Scientist: A glycine at the very tip of the target chain lies within this binding site. The target is a SUI1 domain-containing protein, and the binder is an antibody Fv.

The target sequence is MPPQQQTAYLHRESGGRGGKVVSVVKNLILTEEDMKALAKKLKQECGTGGTVKDGMIEIQGEHRQRMAEVLRKLGYKVKIAGG

The starting design is VH: EVQLVESGGGLVQPGGSLRLSCAASGFTFSDSLMNWVRQAPGKGLEWVGEIEPEITGGTTHYAESVKGRFTISRDDSKNSLYLQMNSLKTEDTAVYYCARSYFIDYDDPDPEERTMPWGQGTTVTVSS VL: DIVMTQTPLSLSVTPGQPASISCKSSQSLVIADGKSWLNWVLQKPGQSPQRLIYEGSKRASGVPDRFSGSGSGTDFTLKISRVEAEDVGVYYCMQTDFGLTFGQGTKLEIK

In silico complex, binder last:
């Protein structure tokens, strides 16, 4: 599905054991290939590690603002949890 | 007009169970993060838990004081939020509110509907 | 868990005088430059809570401009420039970054 037809949802979550902050992108409708490409771009732009899990992209640390900027540039609508 | 109406409160003995409901109107319930918050008599506000919308997986999170005893669910076709309370204790005595939180739209970061509606609450009394 | 700590827990204010309430978060609540996942909520006697301030400093619809929020990160302040009789109640700071957690509340009374 094209980015302009999707809304990406950004969440703060606790990653695994230890409760470290992760920034998570949810509600993506992408092929496996496109998911990996987006995850790679987000990791590069945030300068940190991350993974693709269960149709979501997890980026280590607090990067929701930067991730929102990247996703908007790619044409996604973006919503951030916590309002 | 945004409305949240809680119901299902009552008197129950310790160890008992009770199911609370929250009927929502005037906003897109299916897109909303929904919360339960309680207030014991003469005390402050205490978060009970939240449930995400189905679009983000419907994930629930709970305060430690209720984890394993309370279950939050939703039915988007009925614009309804639920709290199943099991193994009730006297310290669960409170007025229970449902409350909406929401997502910030990156392109519209200041929407007029950010009043964060609260219901009028429903009273749960856990007593011998 | 994010712990919210309010001071003072009680205020007695002469009408027309200012009031100030502090809130400290155990973790940073930063959203973006100048914005934080911090809200101020008022519960008037016998009523449900109502939101006054969101994102640290933005007034909710219908809230008088005598209420202002400031601060960022971990330290936040609610100010009332001239307290009126209708402002009595309990004020809570509330974070919305992960779940909702509240400060202990500050009871405001008219002297």
């Amino acid at each position: 599905m094209p980015p302009q037809q999707q809304t990406a949802y950004l969440h703060r979550e606790s990653g695994g054991r230890g409760g470290k902050v992760v920034s998570v992108v949810k509600n993506l409708i992408l092929t496996e290939e496109d998911m990996k490409a987006l995850a790679k771009k987000l990791k590069q732009e945030c300068g940190t590690g991350g993974t693709v899990k269960d149709g979501m992209i997890e980026i280590q640390g607090e990067h929701r603002q930067r991730m929102a900027e990247v996703l908007r540039k790619l044409g996604y609508k973006v919503k951030i949890a916590g309002g | 007009e945004v409305q949240l109406v809680e119901s299902g409160g009552g008197l129950v003995q310790p160890g008992g169970s009770l199911r609370l409901s929250c009927a929502a109107s005037g906003f897109t319930f299916s897109d909303s993060l929904m919360n339960w918050v309680r207030q014991a008599p003469g005390k402050g506000l205490e978060w009970v838990g939240e449930i995400e919308p189905e679009i983000t997986g419907g994930t629930t999170h709970y305060a430690e004081s209720v984890k394993g005893r309370f279950t939050i669910s939703r039915d988007d076709s009925k614009n309804s939020l639920y709290l199943q309370m099991n193994s009730l204790k006297t310290e669960d005595t409170a007025v229970y509110y449902c409350a909406r939180s929401y997502f910030i739209d990156y392109d519209d970061p200041d929407p007029e509907e950010r009043t964060m509606p609260w219901g009028q609450g429903t009273t749960v009394t856990v007593s011998s | 868990d994010i712990v919210m700590t309010q001071t003072p827990l009680s205020l007695s204010v002469t009408p027309g005088q200012p009031a100030s309430i502090s809130c400290k978060s155990s973790q940073s609540l930063v959203i973006a430059d100048g914005k934080s996942w911090l809200n101020w909520v008022l519960q008037k006697p016998g009523q449900s809570p109502q939101r006054l301030i969101y994102e640290g400093s933005k007034r909710a619809s219908g809230v008088p401009d005598r209420f202002s929020g400031s601060g960022s990160g971990t330290d936040f302040t609610l100010k009332i420039s001239r307290v009126e009789a209708e402002d009595v109640g309990v004020y809570y700071c509330m974070q919305t970054d992960f779940g909702l957690t509240f400060g202990q509340g500050t009871k405001l009374e008219i002297k």

Colleague: The structures and binding effects all come from prediction, so they are informed guesses rather than measurements. H: and L: mark the binder's heavy and light chains, and unprefixed residues are the target's. Numbering runs sequentially along each chain.

Scientist: H:Phe103 in CDR-H3 rests against Tyr9, His11, Lys79, Ile80 and Ala81. What does H:Phe103Asp do to the interaction?

Colleague: It is predicted to loosen it. Aspartate hydrogen-bonds to the Gly82 backbone but keeps only Ala81 of the old neighbours. A small, charged group probably cannot cover this strand surface as the ring does.

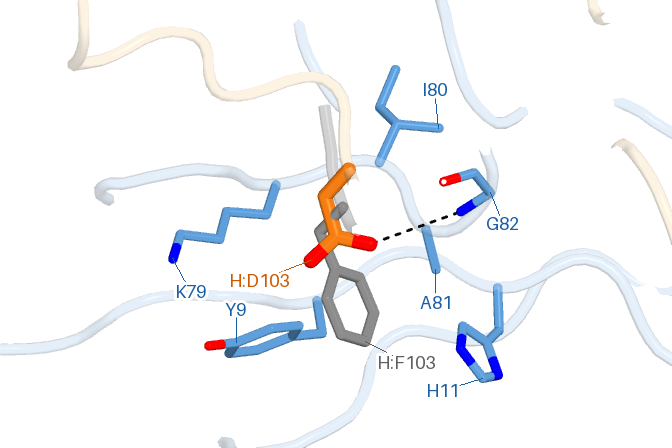
H:Phe103Asp, old side chain gray and new orange, with the target's Tyr9, His11 and Lys79 to Gly82 in blue. In every panel, a dashed line is a polar contact in that particular model; the text counts only contacts that most of the models share.

Scientist: H:Glu52 in CDR-H2 touches His11 and forms a salt bridge with Lys26, close to the like-charged Glu13. L:Phe98 in CDR-L3 grazes Arg12. Is H:Glu52Leu + L:Phe98Leu worth it?

Colleague: Probably not; binding is predicted to fall. H:Leu52 meets His11 and Lys26, and L:Leu98 meets Arg12 and Glu13, but the salt bridge goes and H:Phe103 leaves His11. Those losses may be the cost, though neither replacement is isolated.

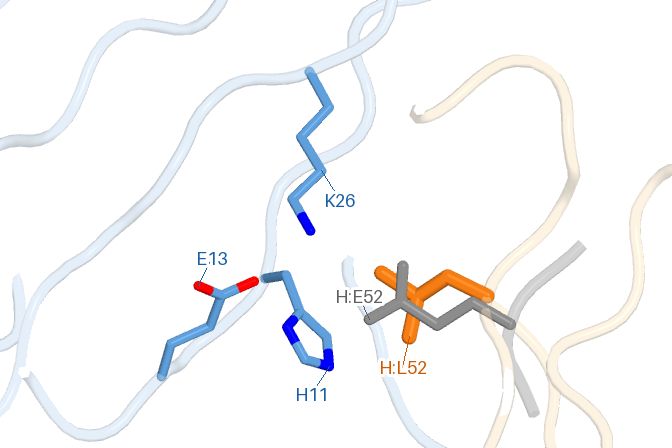
H:Glu52Leu with His11, Glu13 and Lys26.

Scientist: L:Val30 in CDR-L1 has no lasting target contact. In what direction, if any, would L:Val30Trp move binding?

Colleague: Predicted binding stays put. Tryptophan only brushes Arg64, so its bulk seems to add little useful surface.

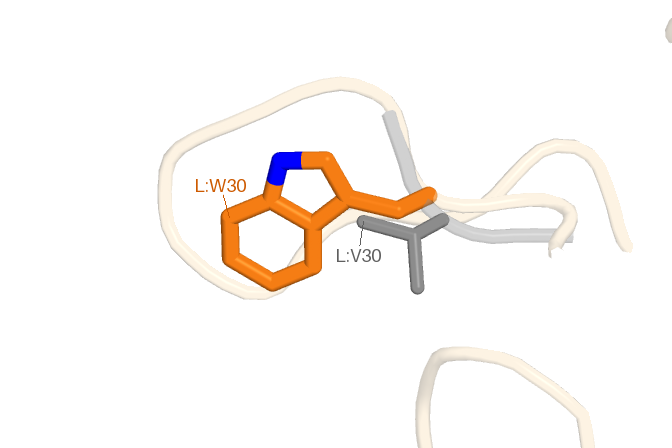
L:Val30Trp, with no target residue close enough to draw.

Scientist: H:Phe103Ser + L:Phe98Trp replaces the ring over the target's strands and the ring near Arg12. Would this variant bind better or worse than the parent sequence?

Colleague: Far worse, by prediction. L:Trp98 reaches Arg12, Glu13 and Gly83, but H:Ser103 retains only Ala81. The lost coverage resembles that with aspartate, making the missing H:Phe103 ring a likely cause, although tryptophan may contribute.

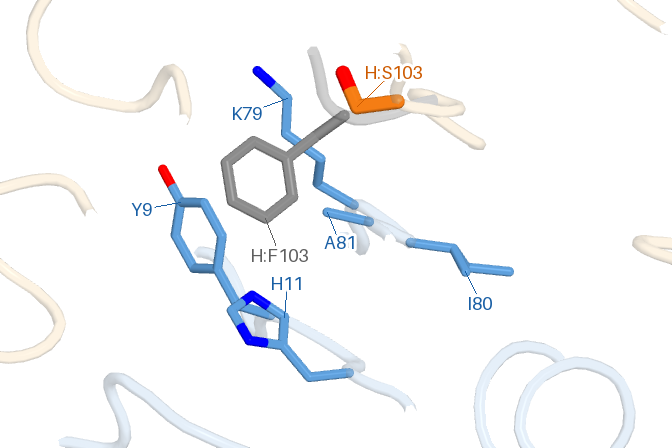
H:Phe103Ser with Tyr9, His11, Lys79, Ile80 and Ala81.

Scientist: H:Asp107 in CDR-H3 forms a salt bridge with Arg72 on a helix, and L:Phe98 still skims Arg12. What does H:Asp107Asn + L:Phe98Val do?

Colleague: Nothing notable; the modelled interaction holds. Asparagine stays against Arg72 without the charge pairing, and valine contacts Arg12. The bridge looks dispensable, unless valine offsets its loss. The starting design remains the parent sequence.

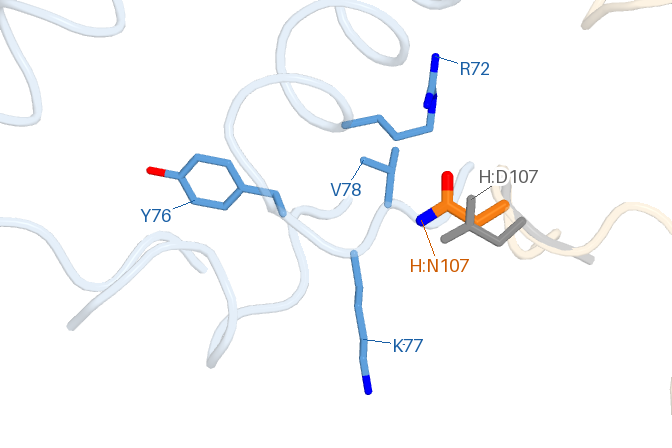
H:Asp107Asn with Arg72, Tyr76, Lys77 and Val78.

Scientist: L:Ala32 in CDR-L1 sits against Gln65 on that helix. Is L:Ala32Leu worth making?

Colleague: Probably, yes. A gain in binding is predicted, and this becomes the parent sequence. Leucine reaches Ile80 and L:Ile31 meets Arg64, while L:Trp37 loses contact with Ile80 and Ala81. The longer nonpolar side chain plausibly fills space between helix and strand.

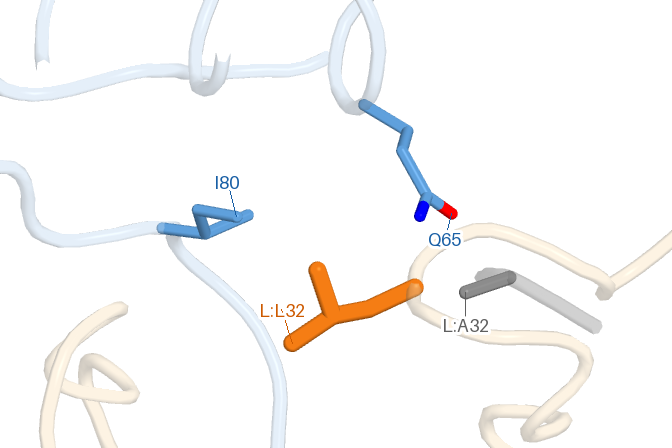
L:Ala32Leu with Gln65 and Ile80.

Scientist: H:Tyr106 in CDR-H3 lies against Ala68, Arg72 and Val78, and its backbone hydrogen-bonds to that of Val78. Which way would H:Tyr106Phe move binding?

Colleague: Neither way, in the prediction. Phenylalanine preserves those contacts and adds Glu69, suggesting that the hydroxyl contributes little.

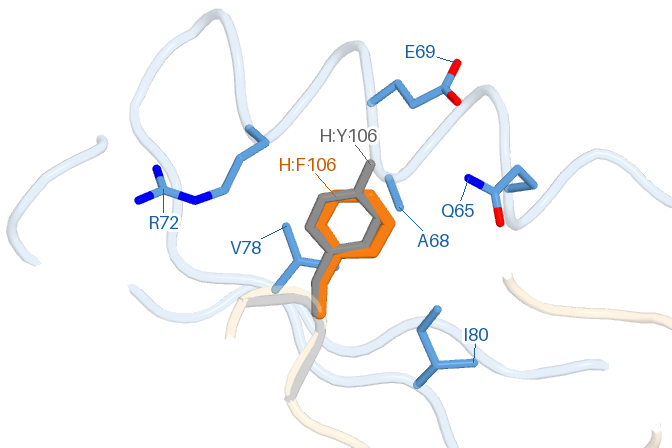
H:Tyr106Phe with neighbours including Ala68, Glu69, Arg72 and Val78.

Scientist: H:Glu52Lys + H:Tyr106Met changes both the acid paired with Lys26 and that same ring. Is it better or worse than the parent sequence?

Colleague: It is expected to bind worse. Lysine keeps His11 and bridges to Glu13 instead of Lys26. Methionine keeps the tyrosine's partners and adds Ile80. Both variants that remove H:Glu52 do worse, hinting that its Lys26 pairing matters, but losing the aromatic ring could also hurt.

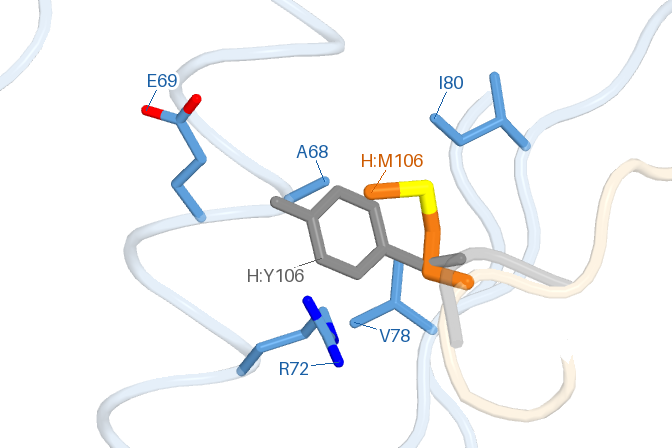
H:Tyr106Met with Ala68, Glu69, Arg72, Val78 and Ile80.

Scientist: H:Arg114 in CDR-H3 makes no consistent contact with the target. What does H:Arg114Asn do to the interaction?

Colleague: It is predicted to hold. Asparagine finds no regular partner either, which probably explains the tolerance.

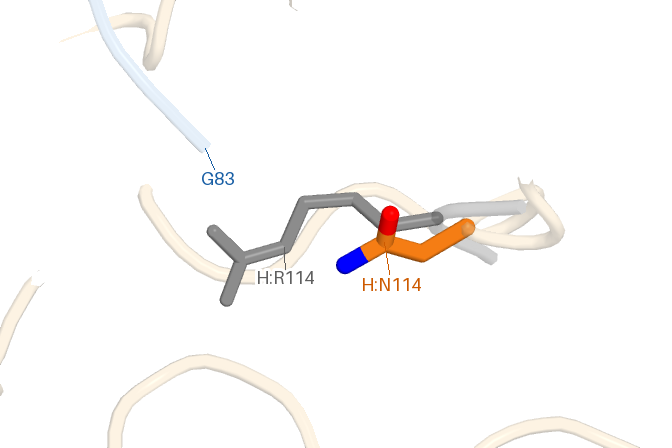
H:Arg114Asn with Gly83.

Scientist: In the current parent sequence, L:Phe98 leans on Arg12. Is L:Phe98Ser worthwhile?

Colleague: Not for binding; no change is expected. Serine hardly reaches Arg12, while L:Ile31 picks up Ile80. A ring seems unnecessary at this position.

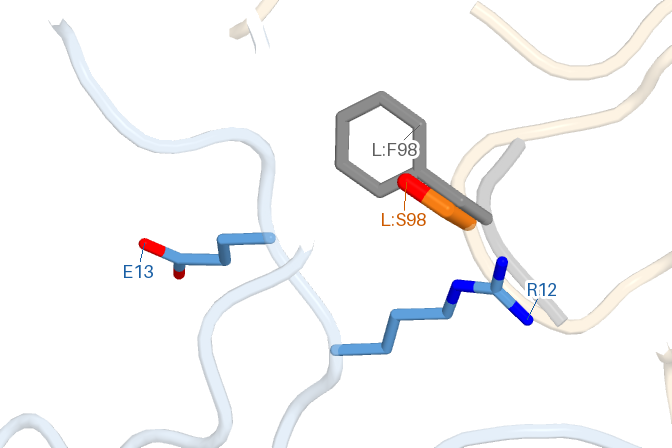
L:Phe98Ser with Arg12 and Glu13.

Scientist: H:Arg114Lys keeps the charge of that unengaged arginine. Does binding move up or down?

Colleague: Computed binding stays level. Lysine also lacks a stable target contact, so the position appears to accept both charged and neutral polar residues.

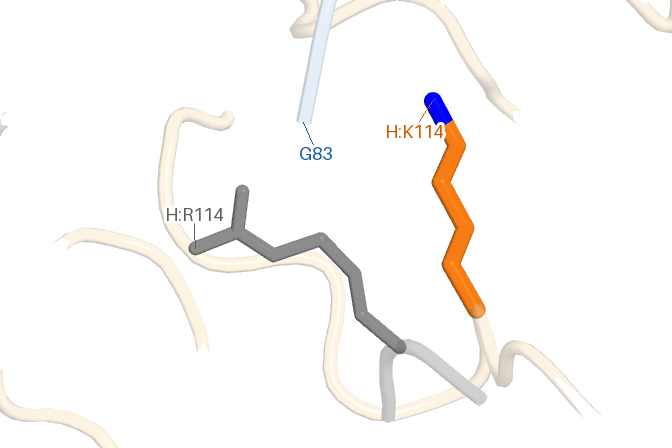
H:Arg114Lys with Gly83.

Scientist: H:Pro111, also in CDR-H3, has no regular partner on the target. Would H:Pro111Asp bind better or worse?

Colleague: Better, the prediction says, and it joins L:Ala32Leu in the parent sequence. Aspartate makes no lasting contact itself, although L:Phe98 gains Glu13. The contacts do not really explain the gain. Altered loop flexibility or longer-range attraction to this basic target is possible.

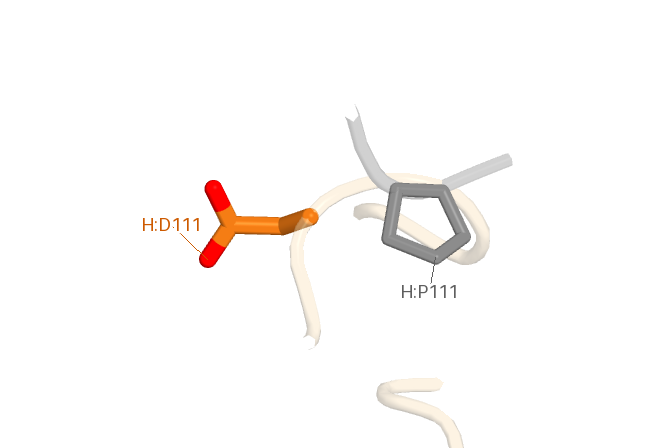
H:Pro111Asp, with no target residue close enough to draw.

Scientist: H:Thr56 in CDR-H2 nestles among Tyr9, His11 and Lys26, while H:Asp107 pairs with Arg72. What does H:Thr56Asp + H:Asp107Tyr do?

Colleague: It greatly loosens the predicted interaction. H:Asp56 keeps those neighbours and hydrogen-bonds to His11, H:Tyr107 touches Arg72 without a salt bridge, and L:Phe98 leaves Arg12. The earlier asparagine variant tolerates losing that bridge, so partly burying a charge at H:56 or adding bulk at H:107 seems likelier. This variant cannot separate them.

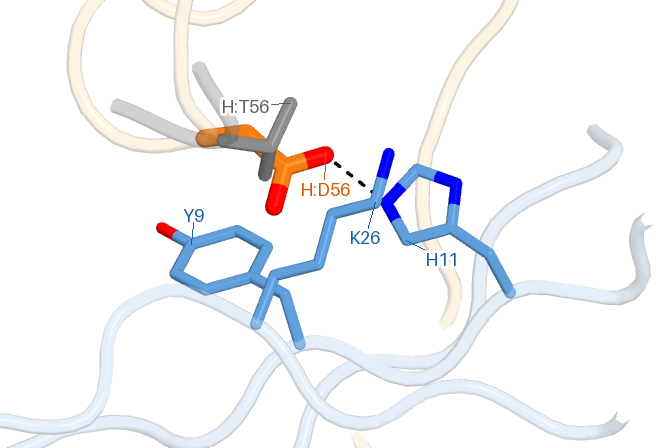
H:Thr56Asp with Tyr9, His11 and Lys26.

Scientist: H:Asp105 in CDR-H3 just brushes Val78 and Lys79. Is H:Asp105Glu worth it?

Colleague: Not for binding, which is predicted to stay the same. Glutamate touches them just as lightly, so the added length apparently reaches nothing useful.

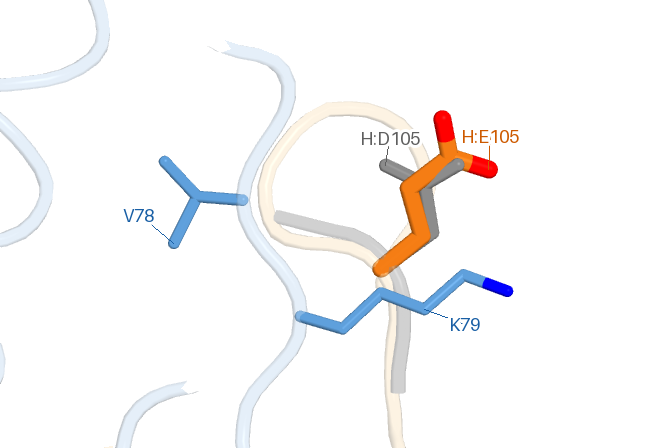
H:Asp105Glu with Val78 and Lys79.

Scientist: H:Thr115 in CDR-H3 has no settled target contact. In what direction would H:Thr115Ser take binding?

Colleague: No shift is predicted. Serine is equally unengaged, and the missing methyl presumably does little for the interface.

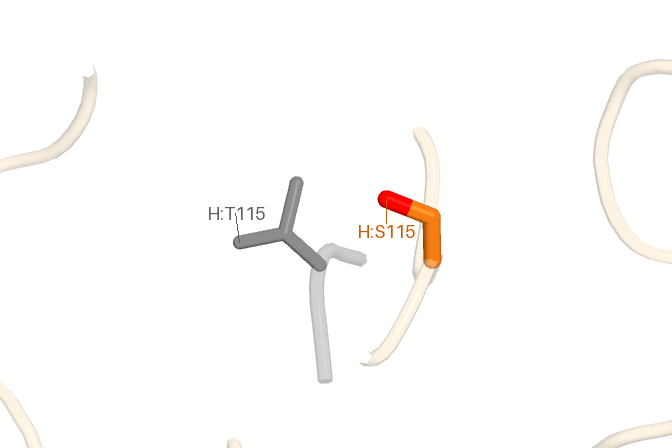
H:Thr115Ser, with no target residue close enough to draw.

Scientist: L:Trp37 in CDR-L1 now lies along Ala81, Gly82 and Gly83, hydrogen-bonding to the Ala81 backbone. Would L:Trp37Phe bind better or worse?

Colleague: Neither; predicted binding is about the same, and the parent sequence keeps tryptophan. Phenylalanine loses the hydrogen bond but covers the same residues plus Ile80, perhaps an even trade.

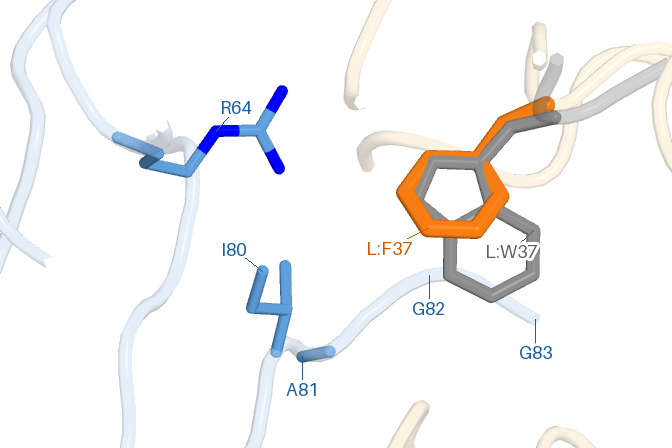
L:Trp37Phe with Arg64 and Ile80 to Gly83.

Scientist: H:Ser101 in CDR-H3 hydrogen-bonds to the Gly83 backbone, on the tail that L:Trp37 touches. What does H:Ser101Arg + L:Trp37Phe do?

Colleague: It tightens the modelled interaction, and both replacements enter the parent sequence. Arginine hydrogen-bonds to the Gly82 backbone, phenylalanine spans Ile80 to Gly83, and L:Thr96 shifts its hydrogen bond from Gly82 to Gly83. Since L:Trp37Phe alone changes little, the gain points to arginine, possibly in concert with the smaller ring. A long, positive hydrogen-bond donor may suit the tail's backbone oxygens.

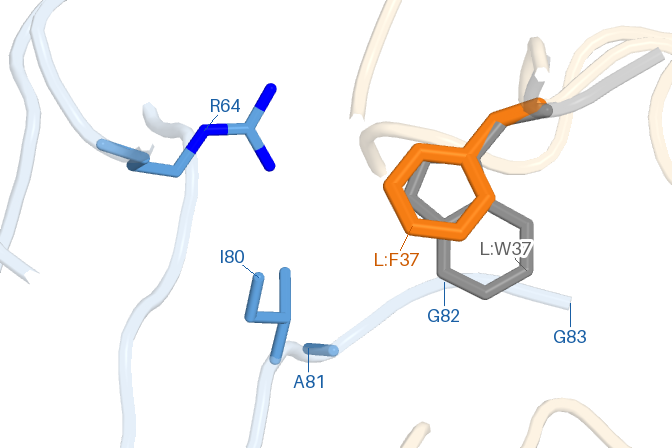
L:Trp37Phe in the paired variant, with Arg64 and Ile80 to Gly83.

Scientist: H:Leu33 in CDR-H1 grazes His11 and Ala81, and H:Ile55 in CDR-H2 rests on Tyr9 and Asn27. Is H:Leu33Gln + H:Ile55Asn worth making?

Colleague: Probably not; weaker binding is predicted. Glutamine only skims His11, Ala81 and Gly82, while asparagine trades the isoleucine's packing for a hydrogen bond to Tyr9. Lost nonpolar surface is a plausible cause, but either replacement could be responsible.

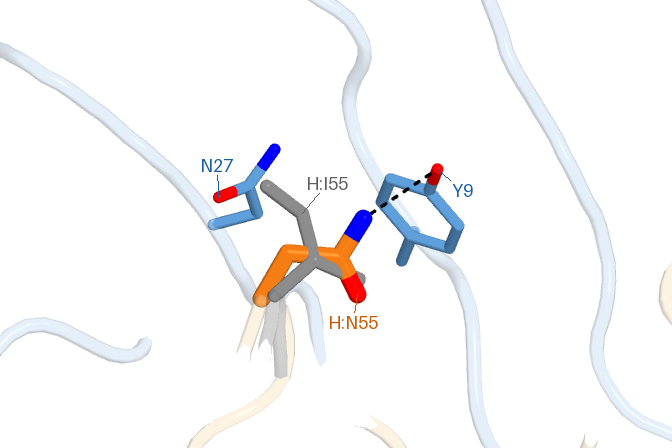
H:Ile55Asn with Tyr9 and Asn27.

Scientist: Which design comes out best overall?

Colleague: The one carrying H:Ser101Arg + H:Pro111Asp + L:Ala32Leu + L:Trp37Phe. It is predicted to bind far better than the start, with a confidently modelled interface. Here L:Leu32 lies against Gln65, so its earlier Ile80 contact is not a fixed feature.

Its sequence is VH: EVQLVESGGGLVQPGGSLRLSCAASGFTFSDSLMNWVRQAPGKGLEWVGEIEPEITGGTTHYAESVKGRFTISRDDSKNSLYLQMNSLKTEDTAVYYCARRYFIDYDDPDDEERTMPWGQGTTVTVSS VL: DIVMTQTPLSLSVTPGQPASISCKSSQSLVILDGKSFLNWVLQKPGQSPQRLIYEGSKRASGVPDRFSGSGSGTDFTLKISRVEAEDVGVYYCMQTDFGLTFGQGTKLEIK

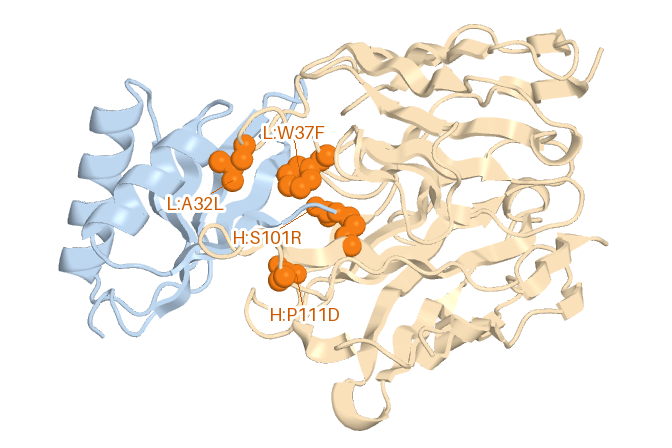
The whole final complex, target pale blue and binder pale orange, with side chains that differ from the start as orange spheres.

Scientist: So what does this target want from a binder?

Colleague: The predictions favor a CDR-H3 that pairs with the target's strand, backbone to backbone, through H:Ile104 at Ile80 and H:Tyr106 at Val78. They favor an aromatic ring at H:103 over Tyr9 and His11, and accept tyrosine or phenylalanine at H:106 against the helix. Around the glycine tail they favor H:Arg101 together with L:Phe37, with leucine at L:32 nearby and aspartate at H:111 outside the direct contacts.

The paired variants suggest, less firmly, keeping an acid at H:52 for Lys26, a nonpolar residue at H:55 and threonine at H:56. L:Asp97 bridges to Arg12 and Arg64, though no variant tests it. Above all, the predictions argue against small polar residues at H:103, and against combining an acid at H:56 with a bulky ring at H:107.